Side-chain replacements in a nanobody directed at a Receptor L-domain protein

The target is a Receptor L-domain domain-containing protein from a Gemmatimonadota bacterium, and the sequence used may be one domain of it. The site consists mainly of β-strands and adjoining loops, where exposed aromatic and aliphatic side chains lie among charged ones. The binder is a 115-residue nanobody (VHH).

Target sequence: MRGIFELDVRSILPLLVALAGCGKDPVAPVVLEEGVVIASPADIAALRERGGAAYIIDGDLQIVGSSLVALKGLEGLRRVEGSVEIWFNDRLESLAGLEGLESVGAGLGPADASPPLPTPAAGKVAHVVEGLLIFENKALRSLEGLKNLASVNGGLALVRNEALTALTDMPHLVEIEGSVDIWFNDALQSLEGLHYLARVRDFLEVSGNGALQSLDGLRGISHVGADLIISNNALLPQSEVWAFAERMVAEGFAGAVIVGDNLAD

Starting nanobody sequence: EVQLVESGGGLVQAGESLRLSCAASGSLDDFNYIGWYRQPPGKQREGVAAILNSGTTNYAESVKGRFAISKANAKNTVYLQMNSLRPEDTAVYYCKVSREIYHYWGQGTQVTVSS

This is the structural model for those sequences.
């Protein structure tokens, strides 16, 4: 700290504002240099003590197999450089507590890098294994907590969250720098909350969501960089799926269109 | 872990036919969909045809009416019948399967259509 520099009366106009104490510099986030595993309220408390009011995890955040009902205490978390994995939290009802989270996956690759052309490896290329992964949270009813999320450098995957009835507004999440996979969320009736999302770098897949009745929550999408897959959504009218796909093609979509097994109409 | 082996590619003259095969190491019923993709020289990969577990098929407009995808569940094999081939069909053809968020690709097989 260099408090003696420039309180000098000679430079008074800019310094007079600074001397009033108004507009204090933002606290630089604390960087936690390893991944974090959270399974209990004690783990949240420990992380809060380490990170304080604003911190970054330079690694993965794993909330796995916990008895947590919500994520209160994580409000200081601003960024996770690796993946955020929220798996098998049987009592987790919302993501409240993550309101400070702005970015996931910044360390997974450059934000503006194009994916390379596929070079198939023998037997496997997994394209959604990193990013914001929300799997099998039996009590999760909404994604409340994610309102300030602005960047996902990787995939967004919502898989088998059987109680999830709604998302949440994510007005700053305009792009996903990977794929979007929304799979087998049995109670999900609407994709409202994603209506600000304009660009998906890789695949957009909405499959197996038995209560989903409309794609209107995807009305803002104008770019999907790989394939569009919308299948096996038993209450989603097939005619609405075709209308969505036709609009995407009219807007320049050039990937594969893989649709079917929705509501025959 | 899924292994995919494509076969049936080669050099043919325009107007001829080829049949590609993709043998999977596991049951085809385990996949959400199975697809054929191609990468023309110097271009991005593009989708060609897909078959859903129900048997529903989807085709790229450029191949509709000329190509047919099918599967033989007893043999764990997916086929692409390619009729009335054109020079613009020249590409490396890849088999792909999808299980949830995981996608598995074969090694690819070259198809070259001479004019």

All structures and outcomes here come from calculation, and none reflects a measured affinity. Residues are numbered sequentially along each chain, without an antibody numbering scheme. Every replacement is in the nanobody, and each candidate is compared with the baseline, the best design up to that point.

In the starting model, the nanobody's CDR3 loop runs along target G123 to H127 and reaches F135, R160 and W183. CDR1 meets target W183, I229 and I258, while CDR2 covers I258 to D261. The framework also takes part, with binder Y37 and R45 engaging target D227 and binder Y94 and W105 resting on target P120.

The first candidate, I101Y in CDR3, underperforms in silico. The original isoleucine lies against target F135 and D181, whereas the tyrosine variant cannot be placed reliably on the target. With no trustworthy new contacts to compare, the cause is unresolved, and the starting design remains the baseline.

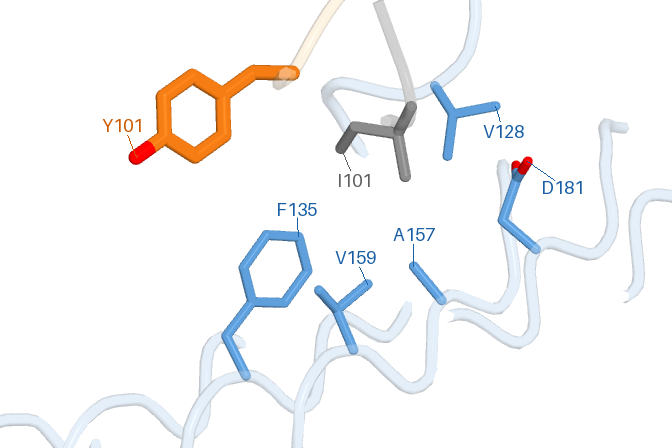
I101Y is laid onto the earlier design's pose near target F135, V159 and D181, with the old side chain gray, the new one orange and target residues blue. Dashes in these pictures mark polar contacts in a single prediction; the text follows the consensus of the predictions, so the two can differ.

Replacing the neighboring CDR3 residue, E100P, leaves computed binding about level. The glutamate forms a salt bridge with target R160 and touches W183. Proline gives up the charge pair but sets its ring against both W183 and F184. The pose shifts, binder N32 gains a hydrogen bond to target S207, and binder I101 leaves D181. These gains and losses appear to cancel, and the replacement is not kept.

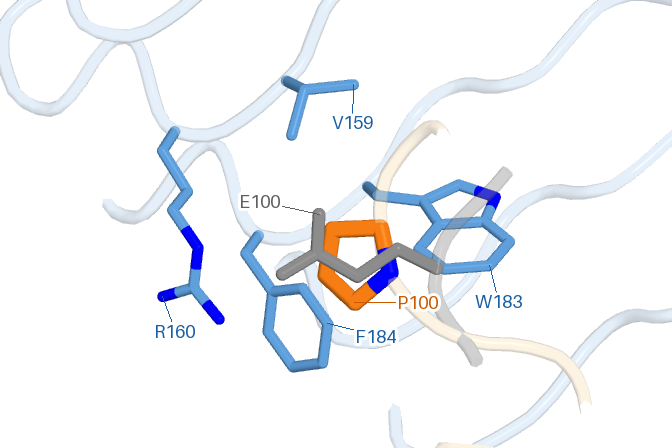
E100P is shown with target V159, R160, W183 and F184.

Combining N32K, T56D and H103S gives a large predicted loss. In the baseline, N32 in CDR1 touches target W183, and T56 in CDR2 hydrogen-bonds to D261. H103 in CDR3 pairs its backbone with that of target V125, hydrogen-bonds to H127 and contacts F203. The candidate has no dependable bound structure. An aspartate may be repelled by D261, and serine covers far less surface than histidine, but these effects cannot be separated.

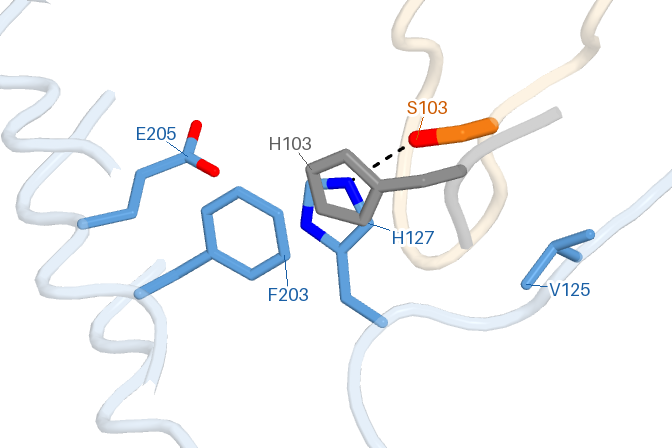
H103S is shown with target V125, H127, F203 and E205.

The set S54Y, I101W and Y104L is disfavored by the calculation. It alters the serine that hydrogen-bonds to target D261, the isoleucine beside F135 and the tyrosine lying along G123 and K124. No convincing complex emerges, so the contacts cannot say which replacement matters.

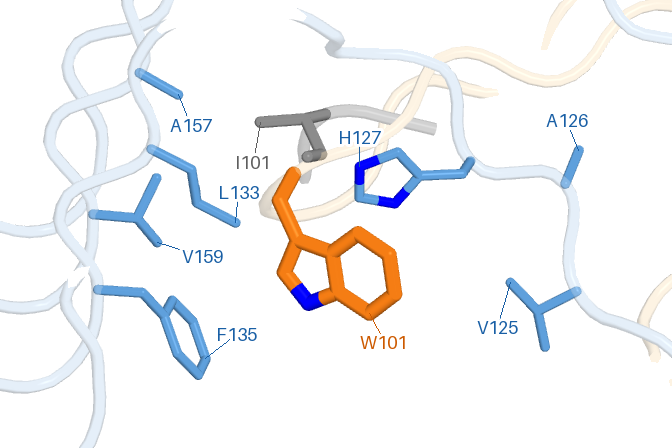
I101W is shown with target H127, L133, F135 and V159.

With L52I, K96V and R99Y, computed binding goes down sharply. L52 in CDR2 sits against target S231 and G260, K96 in CDR3 contacts F203 and forms a salt bridge with D227, and R99 only grazes W183. The variant's placement is uncertain. Valine cannot supply the charge pair, and isoleucine branches closer to the backbone than leucine, so either could contribute.

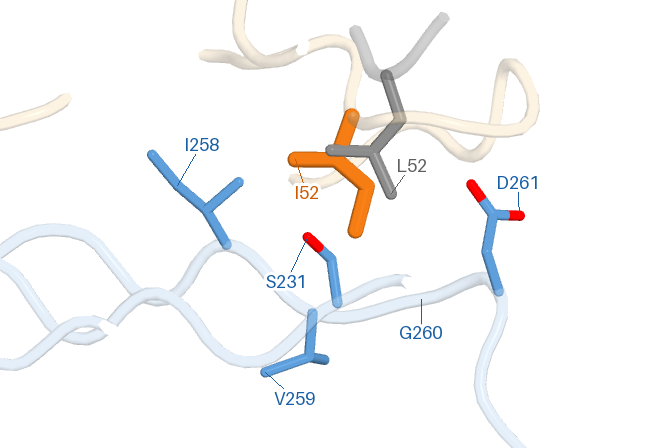
L52I is laid onto the earlier design's pose near target S231, I258, G260 and D261.

The single CDR2 replacement S54K is predicted to boost binding. Serine's hydrogen bond to target D261 gives way to a lysine resting against the same residue. A long, positively charged side chain plausibly suits this acidic spot, although the model shows no salt bridge. This candidate becomes the baseline.

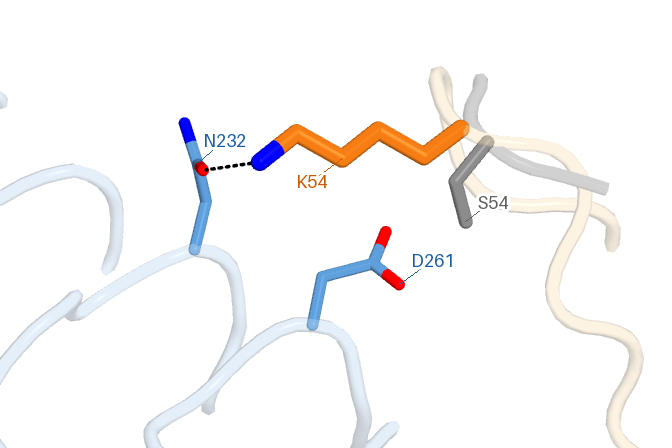
S54K is shown with target N232 and D261.

Next, Y33L, L52K and Y102A together underperform by a wide margin in silico. Y33 in CDR1 covers target I229 and I258, L52 contacts S231, G260 and D261, and Y102 in CDR3 only brushes W87, H127 and V129. No reliable arrangement is found for the variant. Changing Y33 and L52 at once may disrupt the nonpolar contact on this side of the site.

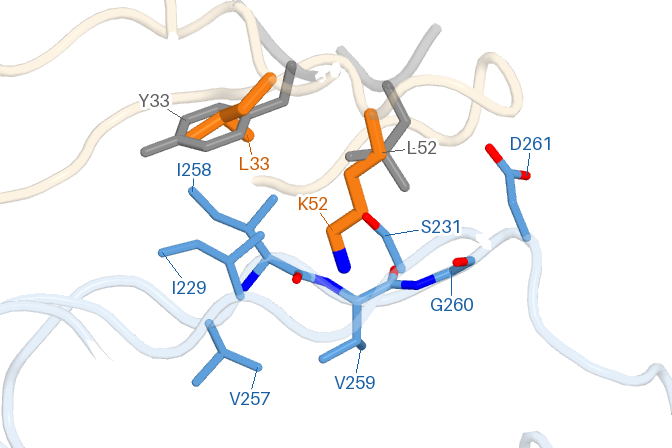
L52K and Y33L are laid onto the earlier design's pose near target I229, S231, I258 and D261.

The combination N32W, K54Y and E100Y is strongly disfavored by the calculation. In this baseline, N32 hydrogen-bonds to target W183 and E205, K54 lies against D261, and E100 contacts F135 and W183 while pairing with R160. The modelled complex is too uncertain to interpret. Swapping these polar side chains for bulky rings may cost both polar interactions and fit.

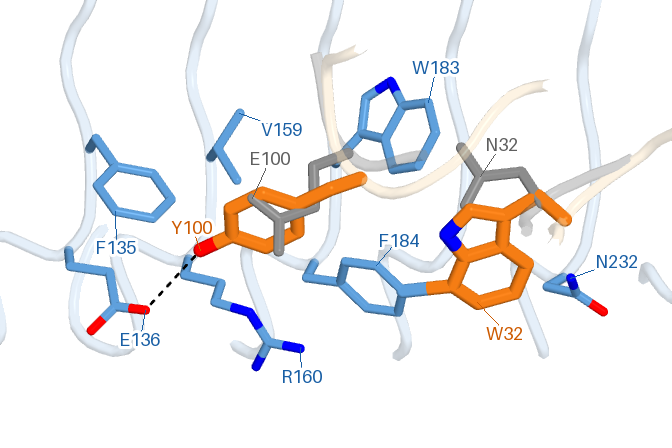
E100Y and N32W are shown with target F135, R160, W183 and F184.

Y102F on its own makes no appreciable difference to predicted binding. Tyrosine lightly touches target W87, H127 and V129, and phenylalanine is similarly peripheral beside A126, H127 and V128. The hydroxyl therefore seems to contribute little in this pose, and the baseline is unchanged.

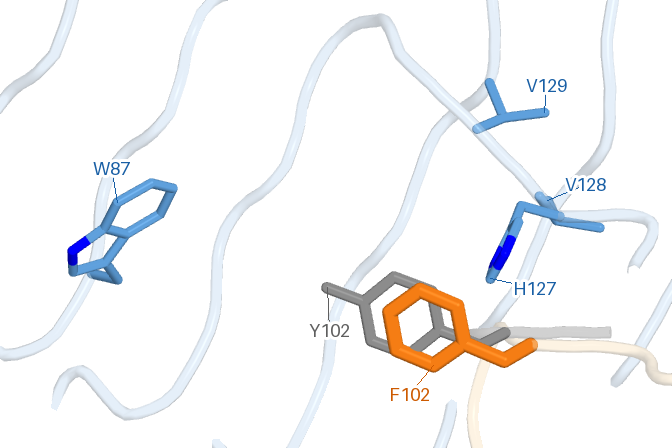
Y102F is shown with target W87, H127, V128 and V129.

A large predicted loss follows from N32D, Y33L and L52F. These positions contact target W183 and E205, I229 and I258, and S231, G260 and D261, respectively. The candidate does not settle into a credible binding mode. Aspartate at 32 would bring a negative charge close to E205, a possible penalty that is confounded with the two changes in nonpolar shape.

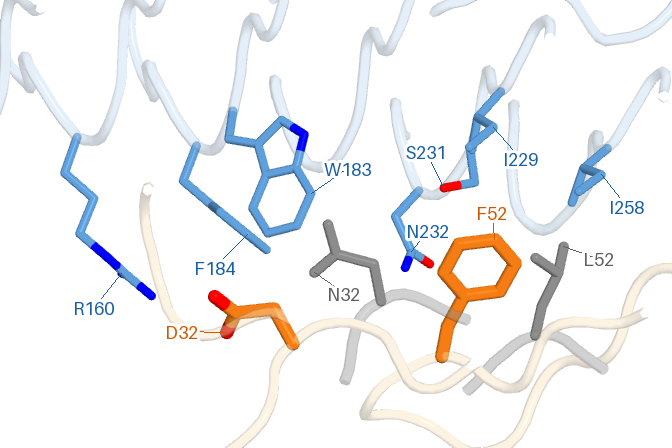
L52F and N32D are shown with target W183, I229, S231 and I258.

The CDR3 set S98N, E100P and Y102F outperforms the baseline in silico. Serine 98 scarcely reaches target E205, whereas the longer asparagine hydrogen-bonds to it and lies against W183. P100 trades the R160 salt bridge and F135 contact for contact with F184, keeping W183, and F102 settles against V128. Binder N32 loses its hydrogen bond to W183 but gains bonds to target S207 and S231. E100P and Y102F were each neutral alone, which points to S98N or to cooperation within the loop, but S98N is not tested by itself. All three are carried forward.

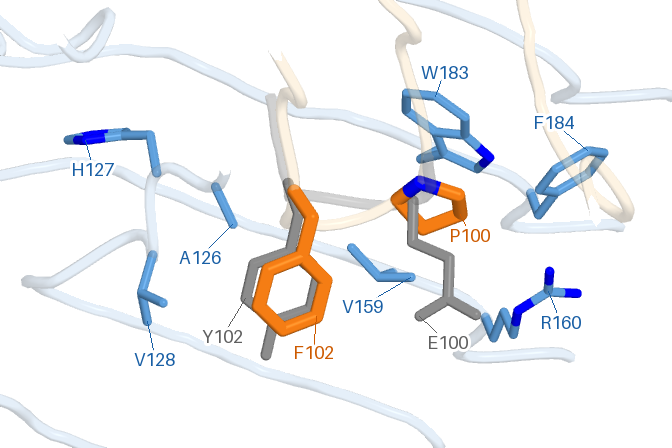
E100P and Y102F are shown with target V128, R160, W183 and F184.

Y33L, L52V and T56N are together predicted to diminish binding greatly. The baseline has Y33 over target I229 and I258, L52 against S231 and G260, and T56 hydrogen-bonded to D261. The variant gives no well-defined complex. Smaller side chains at 33 and 52 may leave this surface poorly covered. Y33L has so far always been accompanied by a change at 52, so its own cost is unknown.

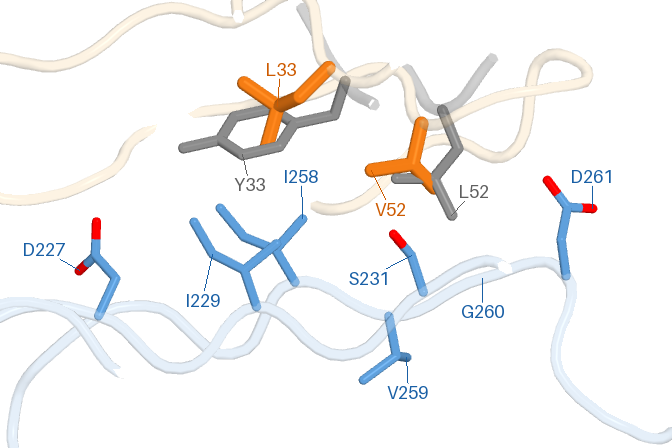
L52V and Y33L are shown with target I229, S231, I258 and G260.

For N98H with R99L, the calculation shows essentially no change. Histidine preserves the hydrogen bond to target E205 and contacts F203 in place of W183, while position 99 stays at the fringe of W183. Binder Q107 gains contact with target G123, but N32 loses its close fit against W183 and P100 leaves F184. Position 98 seems able to accept another hydrogen-bond donor. Neither replacement is adopted.

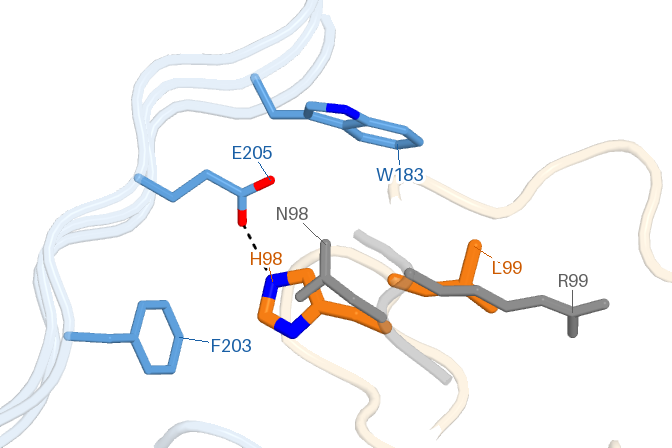
N98H and R99L are shown with target W183, F203 and E205.

Pairing D30G in CDR1 with I101Y yields a predicted gain. D30 has only a glancing contact with target R160, and glycine makes no consistent contact. I101 touches target L133 in this baseline, whereas Y101 lies against F135, E136, V159 and R160, hydrogen-bonds to E136 and pairs its backbone with that of H127. A ring with a polar tip suits such a mix of nonpolar and charged neighbors. The pose shifts, bringing binder E1 into a salt bridge with target K124, R45 onto P120 and K54 into a backbone hydrogen bond with D261. Binder L52 leaves S231 and H103 leaves F203.

I101Y alone was disfavored in the starting design, so its fit here presumably depends on D30G, on the replacements accumulated since, or on both. The pair enters the baseline.

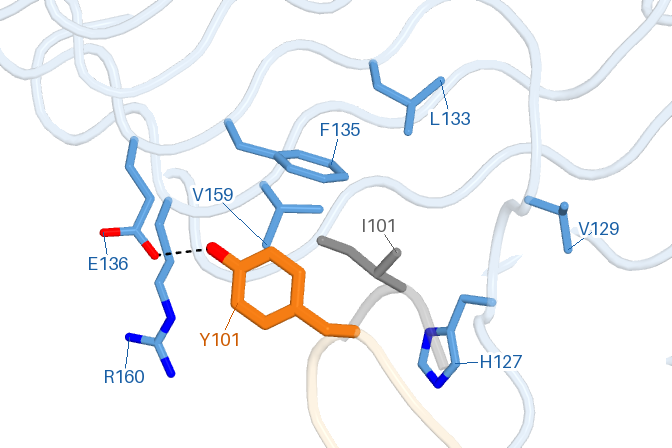
I101Y is shown with target H127, F135, E136, V159 and R160.

Computed binding goes down steeply with Y33W, N98V and R99K. Tryptophan keeps the contacts with target I229 and I258 and adds a hydrogen bond to E205. Valine still touches W183 but cannot reproduce asparagine's hydrogen bonds to H127 and E205. Backbone hydrogen bonds to target H127 are also lost at binder positions 99 and 102, along with the close contact of H103 with V125. New contacts from binder L52 to S231 and P100 to R160 do not compensate. A loosened hold of CDR3 around H127 is a likely explanation, though no single replacement can be blamed.

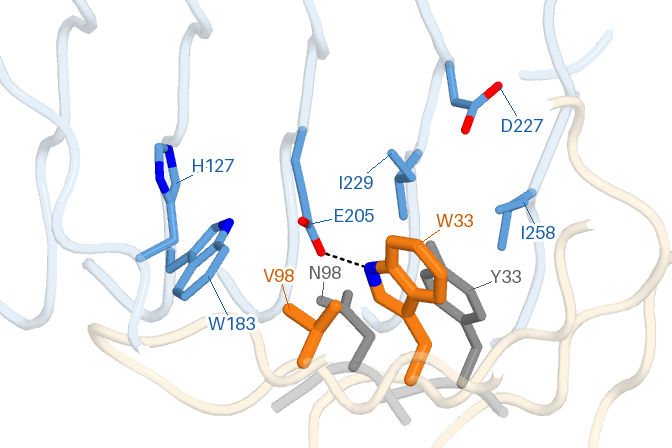
Y33W and N98V are shown with target H127, W183, E205, I229 and I258.

Y104K, a lone replacement in CDR3, is heavily disfavored by the calculation. The tyrosine rests on target K124, and the lysine variant has no reliably predicted position on the target. An aromatic ring can lie along a lysine's hydrocarbon chain, whereas a second lysine removes that flat surface and may add repulsion. The earlier loss in the candidate containing Y104L is compatible with a preference for the ring.

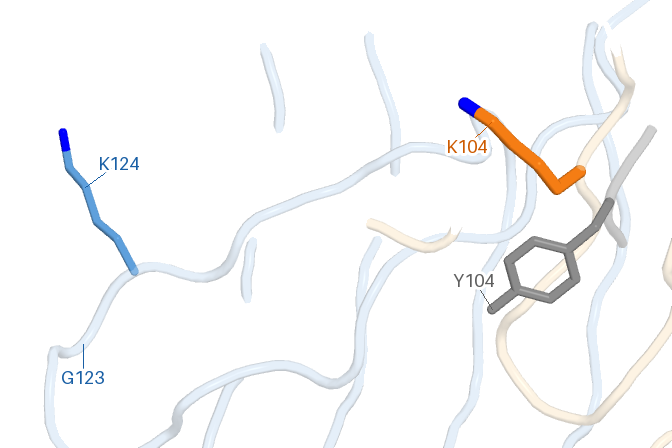
Y104K is shown with target G123 and K124.

The set L52M, N58L and F102Y produces a large predicted loss. Methionine keeps target G260 and D261 and adds I258. Leucine at 58 in CDR2 touches I258 and V259 but lacks asparagine's hydrogen bond to the V259 backbone. Y102 retains K124, V125 and the backbone bond to H127 while losing A126. Elsewhere, binder N53 gains a backbone hydrogen bond to target D261, but T56 loses its bond to that residue and R45 leaves P120. Weaker polar anchoring of CDR2 may contribute, although these modest changes do not fully explain the size of the loss.

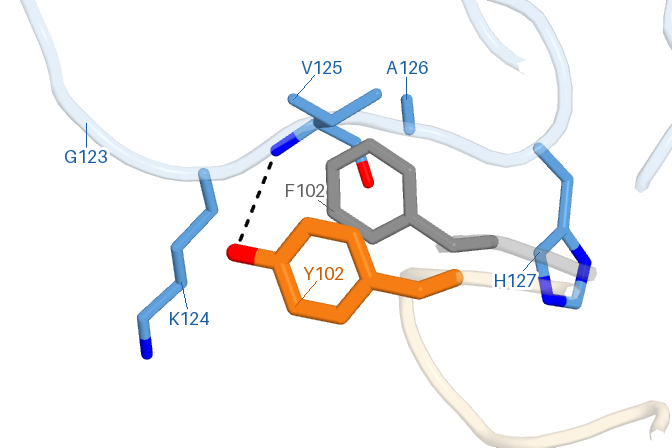
F102Y is shown with target K124, V125, A126 and H127.

The best design overall is the baseline established by D30G and I101Y, which also carries S54K, S98N, E100P and Y102F. It far outperforms the starting nanobody in silico, and its interface is predicted with confidence.

Final nanobody sequence: EVQLVESGGGLVQAGESLRLSCAASGSLDGFNYIGWYRQPPGKQREGVAAILNKGTTNYAESVKGRFAISKANAKNTVYLQMNSLRPEDTAVYYCKVNRPYFHYWGQGTQVTVSS

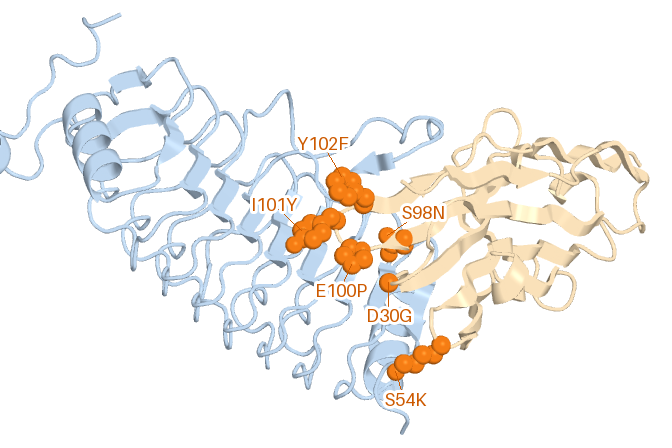
The whole final complex shows the target in pale blue and the binder in pale orange, with side chains that differ from the start as orange spheres.

For this target, the predictions favor a CDR3 that makes backbone hydrogen bonds along target V125 to H127, with binder F102 and H103 against that stretch and an aromatic Y104 on K124. They favor a hydrogen-bond donor at binder 98 facing target E205, and accommodate proline at 100 against W183 and F184. Tyrosine at 101 fits among target F135, E136, V159 and R160, but is supported only alongside the other retained replacements. In CDR1 and CDR2, the favored pattern is a small polar N32 near target S207 and S231, Y33 over I229 and I258, L52 against G260, N58 bonded to the V259 backbone, and K54 and T56 at D261. Framework contacts with target P120 and D227 complete the modelled interface.

The clearest replacement to avoid is lysine at binder 104. The predictions also weigh against changing Y33 or L52, removing the donors at 58 or 98, and placing acidic residues at 32 or 56, although that evidence comes only from candidates with several replacements.